# Nanobody edits against a bacterial cation transporter

The target is a cation transporter from Gammaproteobacteria, possibly a single domain of it: MNEINLEQVRAAMFTDPGVKAVDDLRLVPAKEHGRAIAATITVAAPSVDLDLVHAVTARVLADQFGIDQVMLCFNDPGPVPPPPTAAPLKKL

The starting binder is a nanobody (VHH): QVQLVETGGGLVQPGGSLRLSCTASGFTFGDNFTTWYRQAPGKQRELVAVINNNGNKTNYTDSVRGRFTISRDNTKNMVYLQMNSLKPEDTAVYYCNVFGSKSWGQGTQVTVSS

Predicted structure:
């Protein structure tokens, strides 16, 4: 297969509604024939269904890049900054 | 051959509601994920909502979370998007898609204006 462009793969992962950030995106050895990637995903909200993010991401990357396996780790769902000094916690 | 038909769009005032429907011709939705996208003038098509095959898992883009609800009825071969508390920013052509399909329907226009 053609060389996989990881910048294009990353961009495709950001079109998923549950994905806020993608880090550590890389090719990894596949367990079978084919291509595999691994990445760490920060989700957009606590209500995001992680299994669905994985399923949607796997389908998009297979369709667009021929990637057969997708291995995802998930960060905390909030975009919580370092300890807030004046940031509202309850009132948004 | 797979054909997707979106219906239910229209003109509505801000704060109003619409229910979009997606039907498929020539197949059943079956075990497929189904998505709603939208495309506003001058913007790229964006994913709005996704629902899994049996309908028990959903995700939404932030701008619609809490206002829109995707659902499906596999016995009627239908997928829906209930849109509440509509805003002018929701104005777009709305499309459904079945994962694996390379074809797009014609979409249904939603216009939110007072």
């Amino acid at each position: 297969m053609n060389e996989i462009n990881l910048e294009q793969v990353r961009a495709a992962m950001f079109t998923d509604p549950g994905v806020k950030a993608v880090d550590d995106l890389r090719l990894v050895p596949a367990k079978e024939h084919g291509r595999a990637i691994a990445a760490t995903i920060t989700v957009a909200a606590p209500s995001v269904d992680l299994d669905l993010v994985h399923a949607v991401t796997a389908r998009v990357l297979a369709d667009q890049f021929g990637i057969d396996q997708v291995m995802l780790c998930f960060n905390d769902p909030g975009p919580v900054p370092p300890p807030p000094t004046a940031a509202p916690l309850k009132k948004l | 051959q797979v054909q997707l038909v979106e219906t239910g769009g229209g003109l509505v005032q801000p704060g109003g509601s619409l229910r979009l429907s997606c039907t498929a011709s020539g197949f059943t939705f079956g075990d497929n994920f189904t998505t709603w996208y939208r495309q506003a003038p001058g913007k790229q098509r964006e994913l709005v909502a996704v629902i899994n095959n049996n309908g028990n898992k959903t995700n939404y883009t932030d701008s619609v979370r809490g206002r829109f609800t995707i659902s499906r009825d596999n016995t009627k071969n239908m997928v829906y998007l209930q849109m509440n508390s509509l805003k002018p920013e929701d104005t777009a052509v709305y499309y459904c898609n079945v994962f694996g399909s390379k074809s797009w329907g014609q979409g249904t226009q939603v216009t939110v204006s007072s």

The site on the target combines helices and loops. It offers nonpolar side chains (P17, V48, L52, V56, V60), acidic ones (D16, D49, D51, D63) and the basic R59. The starting nanobody meets it with F33 in CDR1, V50, K57 and N59 in CDR2, F99 in CDR3 and R65 in the framework.

All structures and binding outcomes here are computed, and none has been measured. Residues are numbered sequentially along each chain, without an antibody numbering scheme. Every edit is to the binder, and each variant is built on and compared with the incumbent, the best design up to that point.

## 1. F33L + N52H

In the starting binder, F33 rests against the target's A55, and N52 only grazes the target's L52. The variant comes out behind in the prediction. It has no reliable modelled position on the target, so its new contacts are unknown. Leucine may cover less surface than the flat phenyl ring, though the bulkier histidine could also be responsible.

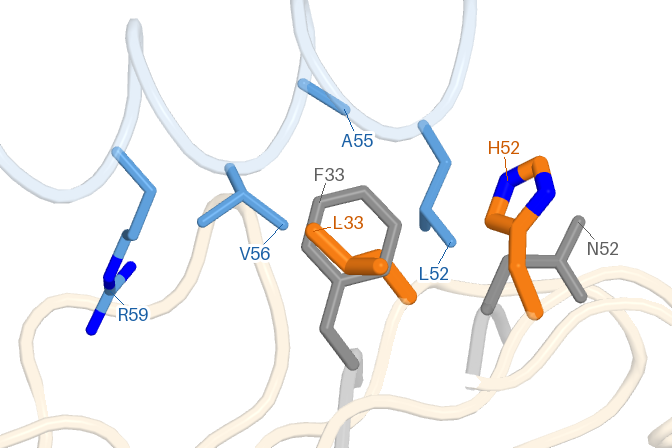
F33L + N52H near target L52, A55, V56 and R59, with old side chains in gray, new ones in orange and target residues in blue. Throughout, dashed lines are the polar contacts of just the one model drawn; some don't hold up in repeat predictions, and the text doesn't count them.

## 2. F33I + F99Y

Both contacting phenylalanines change: F33 beside the target's A55, and F99 against its R59 and V60. The modelled interaction gets weaker, and the binder's placement is uncertain. Isoleucine branches close to the backbone and tyrosine adds a hydroxyl, so either might fit poorly where a plain ring sat.

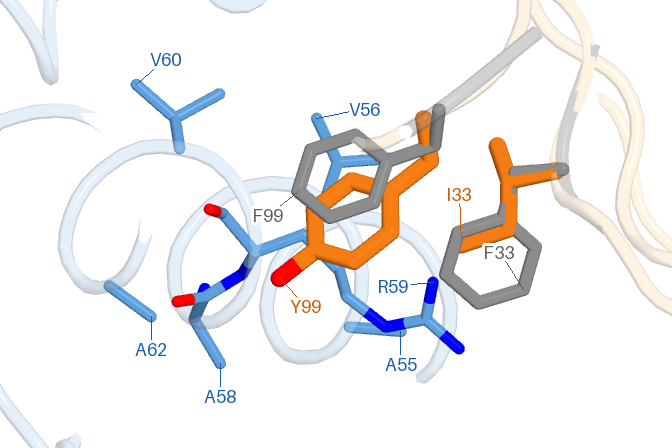
F33I + F99Y overlaid on the incumbent's pose, near target A55, V56, R59 and V60.

## 3. K57E + F99R

The binder's K57 forms salt bridges with the target's D49 and D51 and touches its L52, while F99 lies against target R59 and V60. This variant is expected to be a weaker binder. No dependable complex emerges. Glutamate would turn attraction to the aspartates into repulsion, a plausible cause, but the pairing leaves the arginine's own effect open.

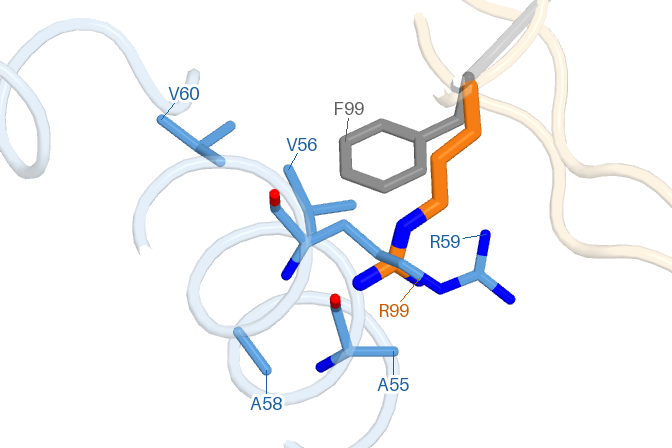
F99R overlaid on the incumbent's pose, near target V56, R59 and V60.

## 4. F33Y + N59K

F33 contacts the target's A55. The binder's N59 sits among target V48, D49 and L52 and hydrogen bonds to the backbone of D49. The prediction puts the pair behind, without a clear binding arrangement. Lysine might seem suited to an acidic neighborhood, but it probably cannot reproduce the short amide's backbone bond. The added hydroxyl at position 33 may contribute too.

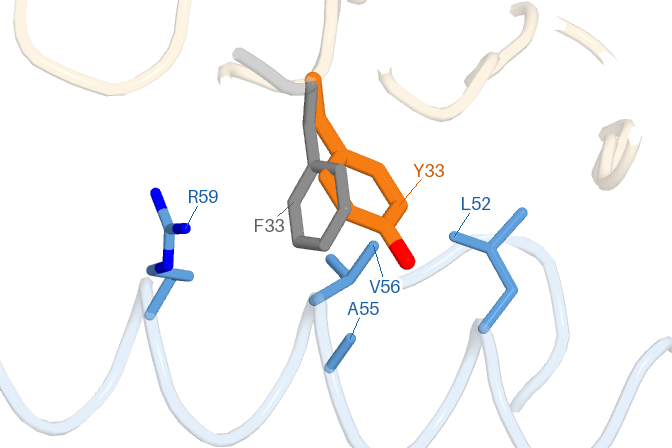
F33Y overlaid on the incumbent's pose, near target L52, A55, V56 and R59.

## 5. V50F + F99Y

The binder's V50 touches the target's P17, and F99 touches its R59 and V60. Here the modelled interaction weakens, leaving the docking unresolved. Aromatic rings often stack well on proline, but a space that suits valine may be too tight for one. F99Y has also not been tested alone.

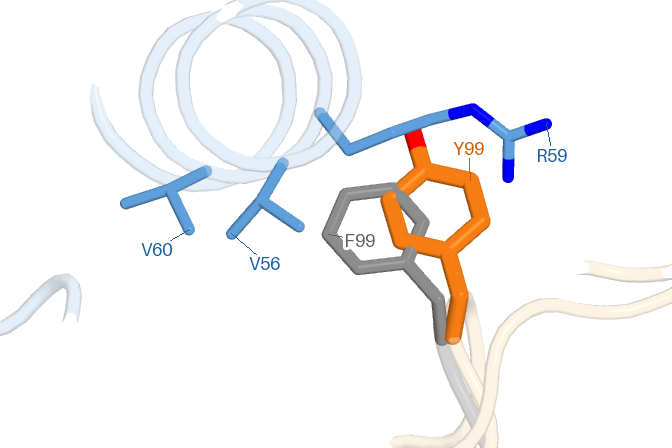
F99Y overlaid on the incumbent's pose, near target V56, R59 and V60.

## 6. F33M + N59D

A flexible chain replaces the F33 ring next to target A55, and an acid replaces the N59 amide that bonds to the backbone of target D49. A weaker binder is expected, and its contacts cannot be assigned. Aspartate keeps asparagine's shape, but it cannot donate a side-chain hydrogen bond and would bring negative charge toward D49. That may be enough, whatever methionine does.

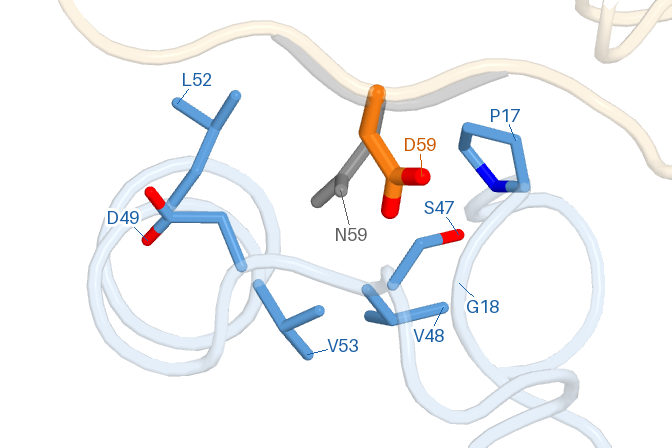
N59D overlaid on the incumbent's pose, near target P17, V48, D49 and L52.

## 7. T58F + F99W

T58 in CDR2 brushes the target's D49 and L52, and F99 leans on its R59 and V60. With both enlarged, the design comes out behind in the prediction and has no settled orientation. The extra bulk may crowd the interface, particularly at position 58, between the binder's contacting K57 and N59.

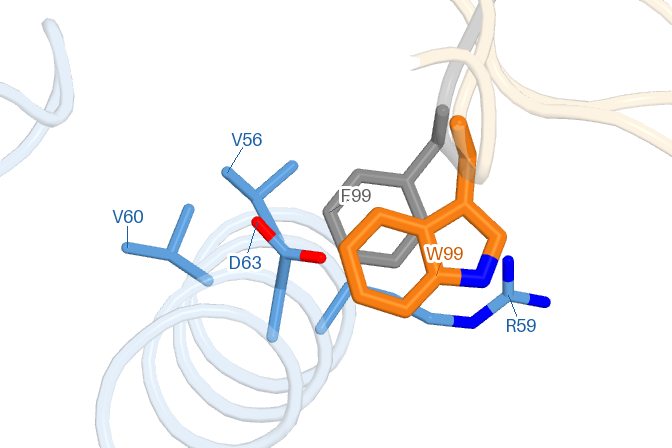
F99W overlaid on the incumbent's pose, near target V56, R59, V60 and D63.

## 8. N59S + F99L

These edits shrink the binder's N59, which bonds to the backbone of target D49, and F99, which covers target R59 and V60. The modelled interaction gets weaker, again with no trustworthy geometry. Serine can hydrogen bond but may be too short to reach, and leucine offers less surface than the ring.

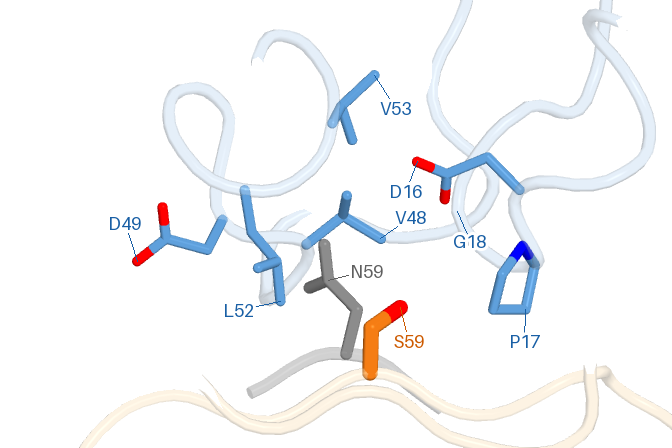
N59S near target D16, V48, D49 and L52.

## 9. N54K + K102G

Neither N54 in CDR2 nor K102 in CDR3 makes a lasting contact with the target. The variant comes out ahead in the prediction and becomes the incumbent, so both edits are carried forward. The new residues also stay clear of the target, and their contacts do not explain the gain. Net charge is unchanged. An effect on loop shape is possible, but neither edit can be credited separately.

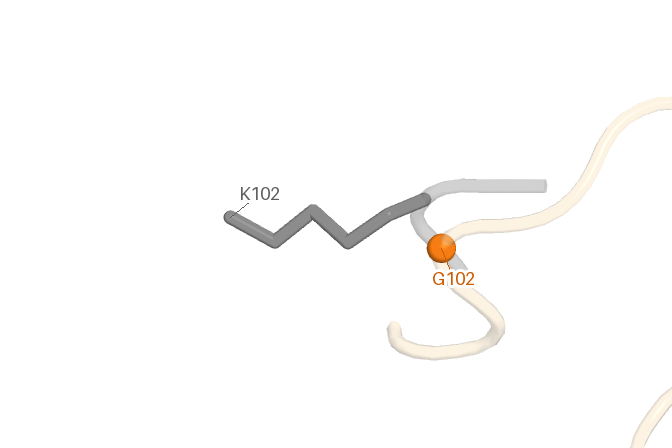
K102G with the previous binder overlaid on the new pose, and no target residue close enough to be drawn.

## 10. N32Y + N59S

In the incumbent, the binder's N32 hydrogen bonds to the target's R59. The binder's N59 now bonds to target D16 as well as the D49 backbone, while touching V48 and L52. Replacing both is expected to give a much weaker binder. The model cannot place it with any assurance. Hydrogen bonds in separate parts of the site are probably lost together.

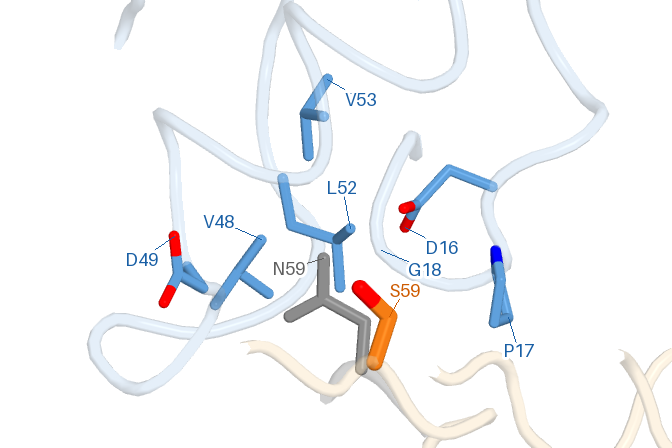
N59S overlaid on the incumbent's pose, near target D16, V48, D49 and L52.

## 11. V50R + N59A

V50 lies against the target's P17, and the binder's N59 links target D16 and D49. This variant falls far behind in the prediction, with no credible complex to inspect. Alanine has no side-chain group for hydrogen bonding, and arginine would put a long, charged chain into a small nonpolar contact. Either could account for the loss.

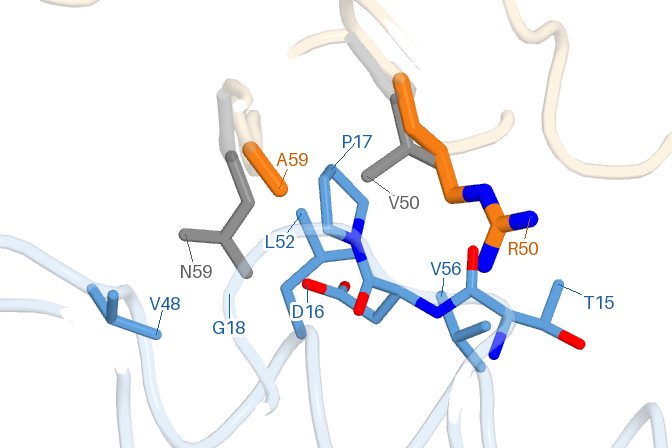
V50R + N59A overlaid on the incumbent's pose, near target D16, P17, V48 and L52.

## 12. T34M + F99R

T34 in CDR1 has no regular target contact, while F99 now touches the target's T15, V56, R59 and V60. The modelled interaction gets stronger, and both edits join the incumbent.

M34 makes no lasting contact either. The binder's R99 forms a salt bridge with target D63 and lies along target R59, despite their like charges. Nearby, the binder's F33 leaves target A55 and gains T15 and V60, both previously touched by F99, and the backbone of the binder's D31 gains a hydrogen bond to target R59.

The likely reading is that arginine reaches a new charged partner while F33 takes over the nonpolar surface, although M34 may help indirectly. F99R was also in variant 3, which suggests that K57E was the liability there, but the backgrounds differ too.

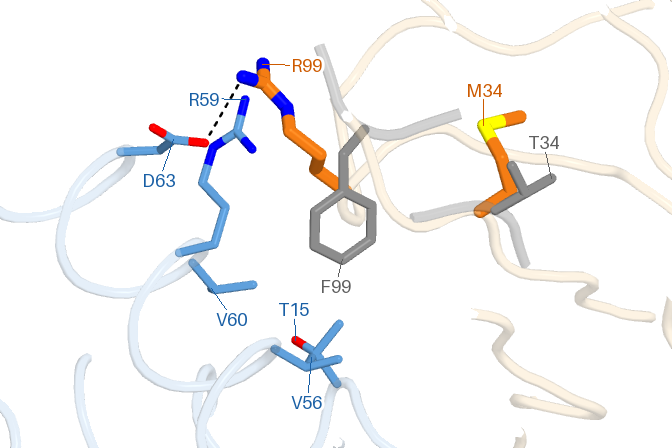
T34M + F99R near target T15, V56, R59, V60 and D63.

## 13. V50R + R99D

The binder's V50 now touches target P17 and L52, and R99 pairs with target D63 beside R59. The modelled interaction becomes far weaker, and the binding mode is undefined. Aspartate could in principle pair with target R59, but it gives up the salt bridge and may repel D63. Arginine at position 50 may again be a poor match for nonpolar neighbors.

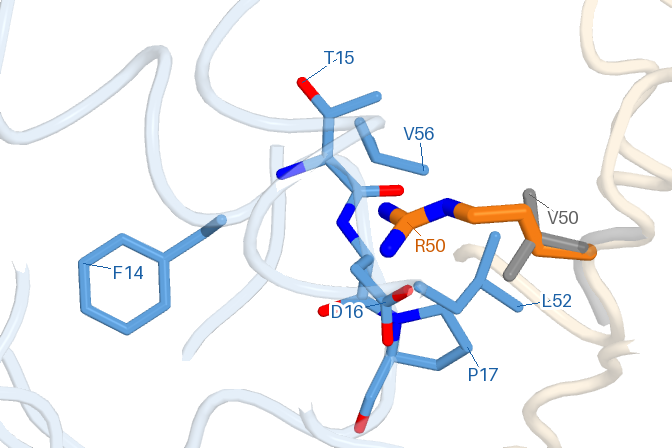
V50R overlaid on the incumbent's pose, near target T15, P17, L52 and V56.

## 14. D31Y + N59L

The binder's D31 bonds through its backbone to target R59, and its N59 bonds to target D16 and D49. The result is expected to be a much weaker binder, with no reliable placement. Leucine is close to asparagine in size but cannot make its hydrogen bonds, so filling the space is probably insufficient. Tyrosine could keep a backbone bond, though it might shift CDR1.

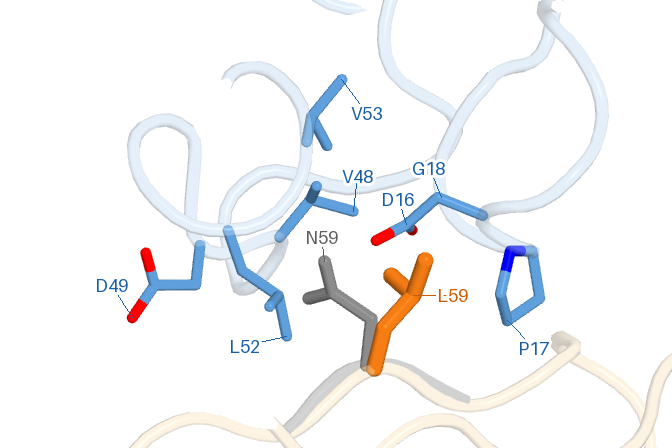
N59L overlaid on the incumbent's pose, near target D16, V48, D49 and L52.

## 15. F33Y + N59R

F33 now sits against the target's T15, V56, R59 and V60, while the binder's N59 holds target D16 and D49. The prediction leaves this pair well behind and does not settle on a complex. Arginine complements the acids in charge but is probably too long for this spot. Tyrosine would also bring a hydroxyl onto a largely nonpolar patch.

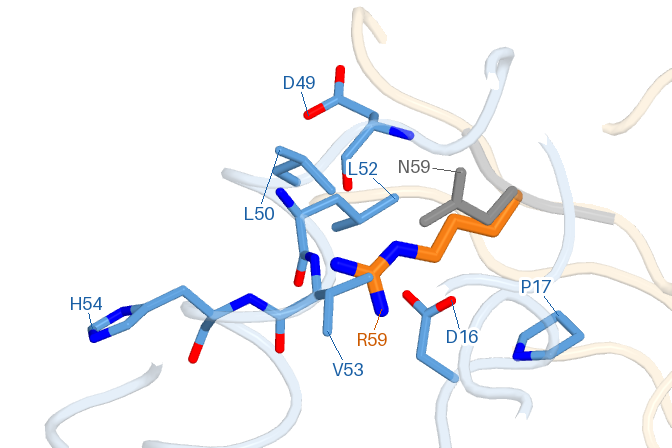
N59R overlaid on the incumbent's pose, near target D16, P17, D49 and L52.

## 16. F33W + N59Y

Larger rings replace F33, on the patch around target V56 and V60, and the binder's N59, between target D16 and D49. The modelled interaction weakens sharply, and the new contacts cannot be determined. Crowding is plausible at both positions, and tyrosine is unlikely to match the amide's bonding geometry.

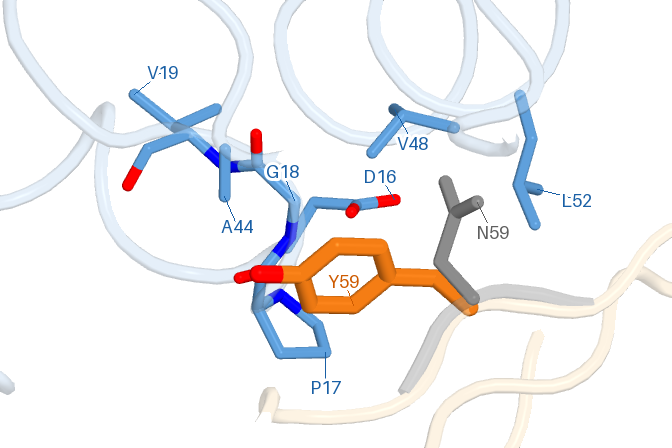
N59Y overlaid on the incumbent's pose, near target D16, P17, V48 and L52.

## 17. G30S + N53K

G30 in CDR1 and N53 in CDR2 both lack a persistent target contact. This variant is expected to be a much stronger binder, and it becomes the incumbent with both edits kept. Neither S30 nor K53 gains a steady contact, so the cause is unclear. Serine might restrain CDR1, and lysine's charge might suit the acidic target from a distance, but neither idea is tested separately.

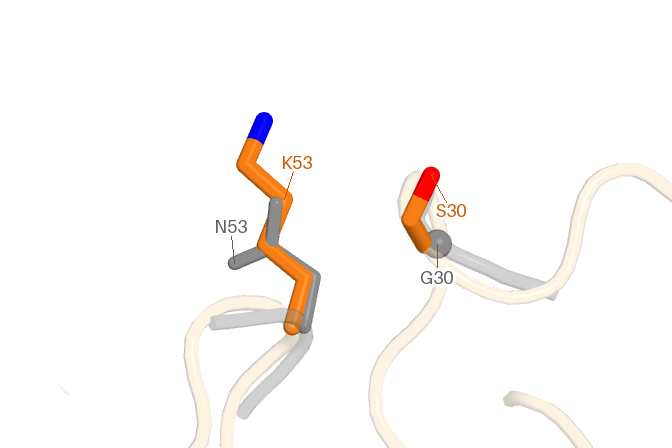
G30S + N53K, with no target residue close enough to be drawn.

## 18. D31E + N59G

The binder's D31 contributes its backbone bond to target R59, and its N59 still bonds to target D16 and D49 and touches V48 and L52. The variant comes out far behind in the prediction, without a well-defined position on the target. Glutamate preserves charge and backbone, whereas glycine removes the entire side chain, making N59G the likelier cause.

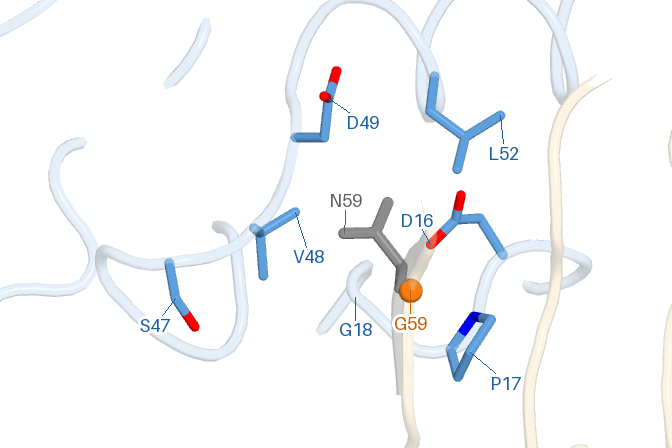
N59G overlaid on the incumbent's pose, near target D16, V48, D49 and L52.

## The resulting design

The best design overall is variant 17: QVQLVETGGGLVQPGGSLRLSCTASGFTFSDNFMTWYRQAPGKQRELVAVINKKGNKTNYTDSVRGRFTISRDNTKNMVYLQMNSLKPEDTAVYYCNVRGSGSWGQGTQVTVSS

It carries G30S + T34M + N53K + N54K + F99R + K102G. It is expected to be a much stronger binder than the starting nanobody, and its interface is modelled with confidence. Of the edited residues, only R99 steadily touches the target.

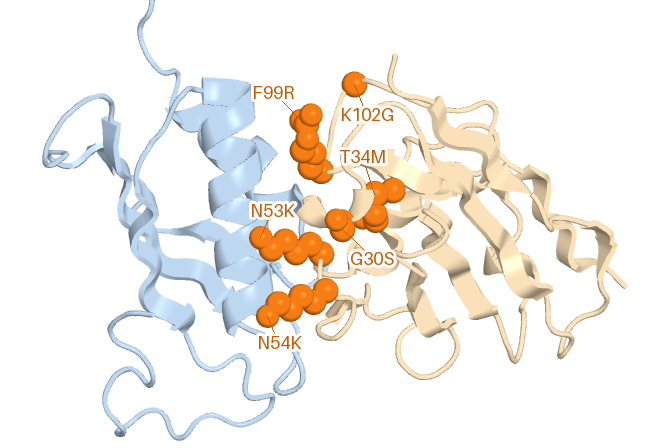
The whole final complex, with the target in pale blue, the binder in pale orange and side chains that differ from the start as orange spheres.

## What the target wants

Around the target's D16, D49 and D51, the predictions favor a compact amide at binder position 59 and a positive charge at 57. N59 hydrogen bonds to D16 and the D49 backbone, and K57 forms salt bridges with D49 and D51. Every variant replacing N59 is predicted to be weaker, whether the substitute is smaller, larger, charged or nonpolar.

On the nonpolar surface, they favor phenylalanine at binder position 33, against target T15, V56 and V60, and a small hydrophobic residue at 50, against target P17 and L52. The binder's framework L47 adds contact with target T15 and P17. Around target R59, they favor hydrogen bonds from the binder's N32 and D31 backbone, together with an arginine at 99 that reaches target D63.

The changes to avoid are replacing the binder's N59 or F33, adding bulk at 50, and placing an acid at 57 or 99. Because all edits came in pairs, these preferences are inferred from patterns. Loop positions outside direct contact also deserve attention, since each predicted gain includes at least one such edit.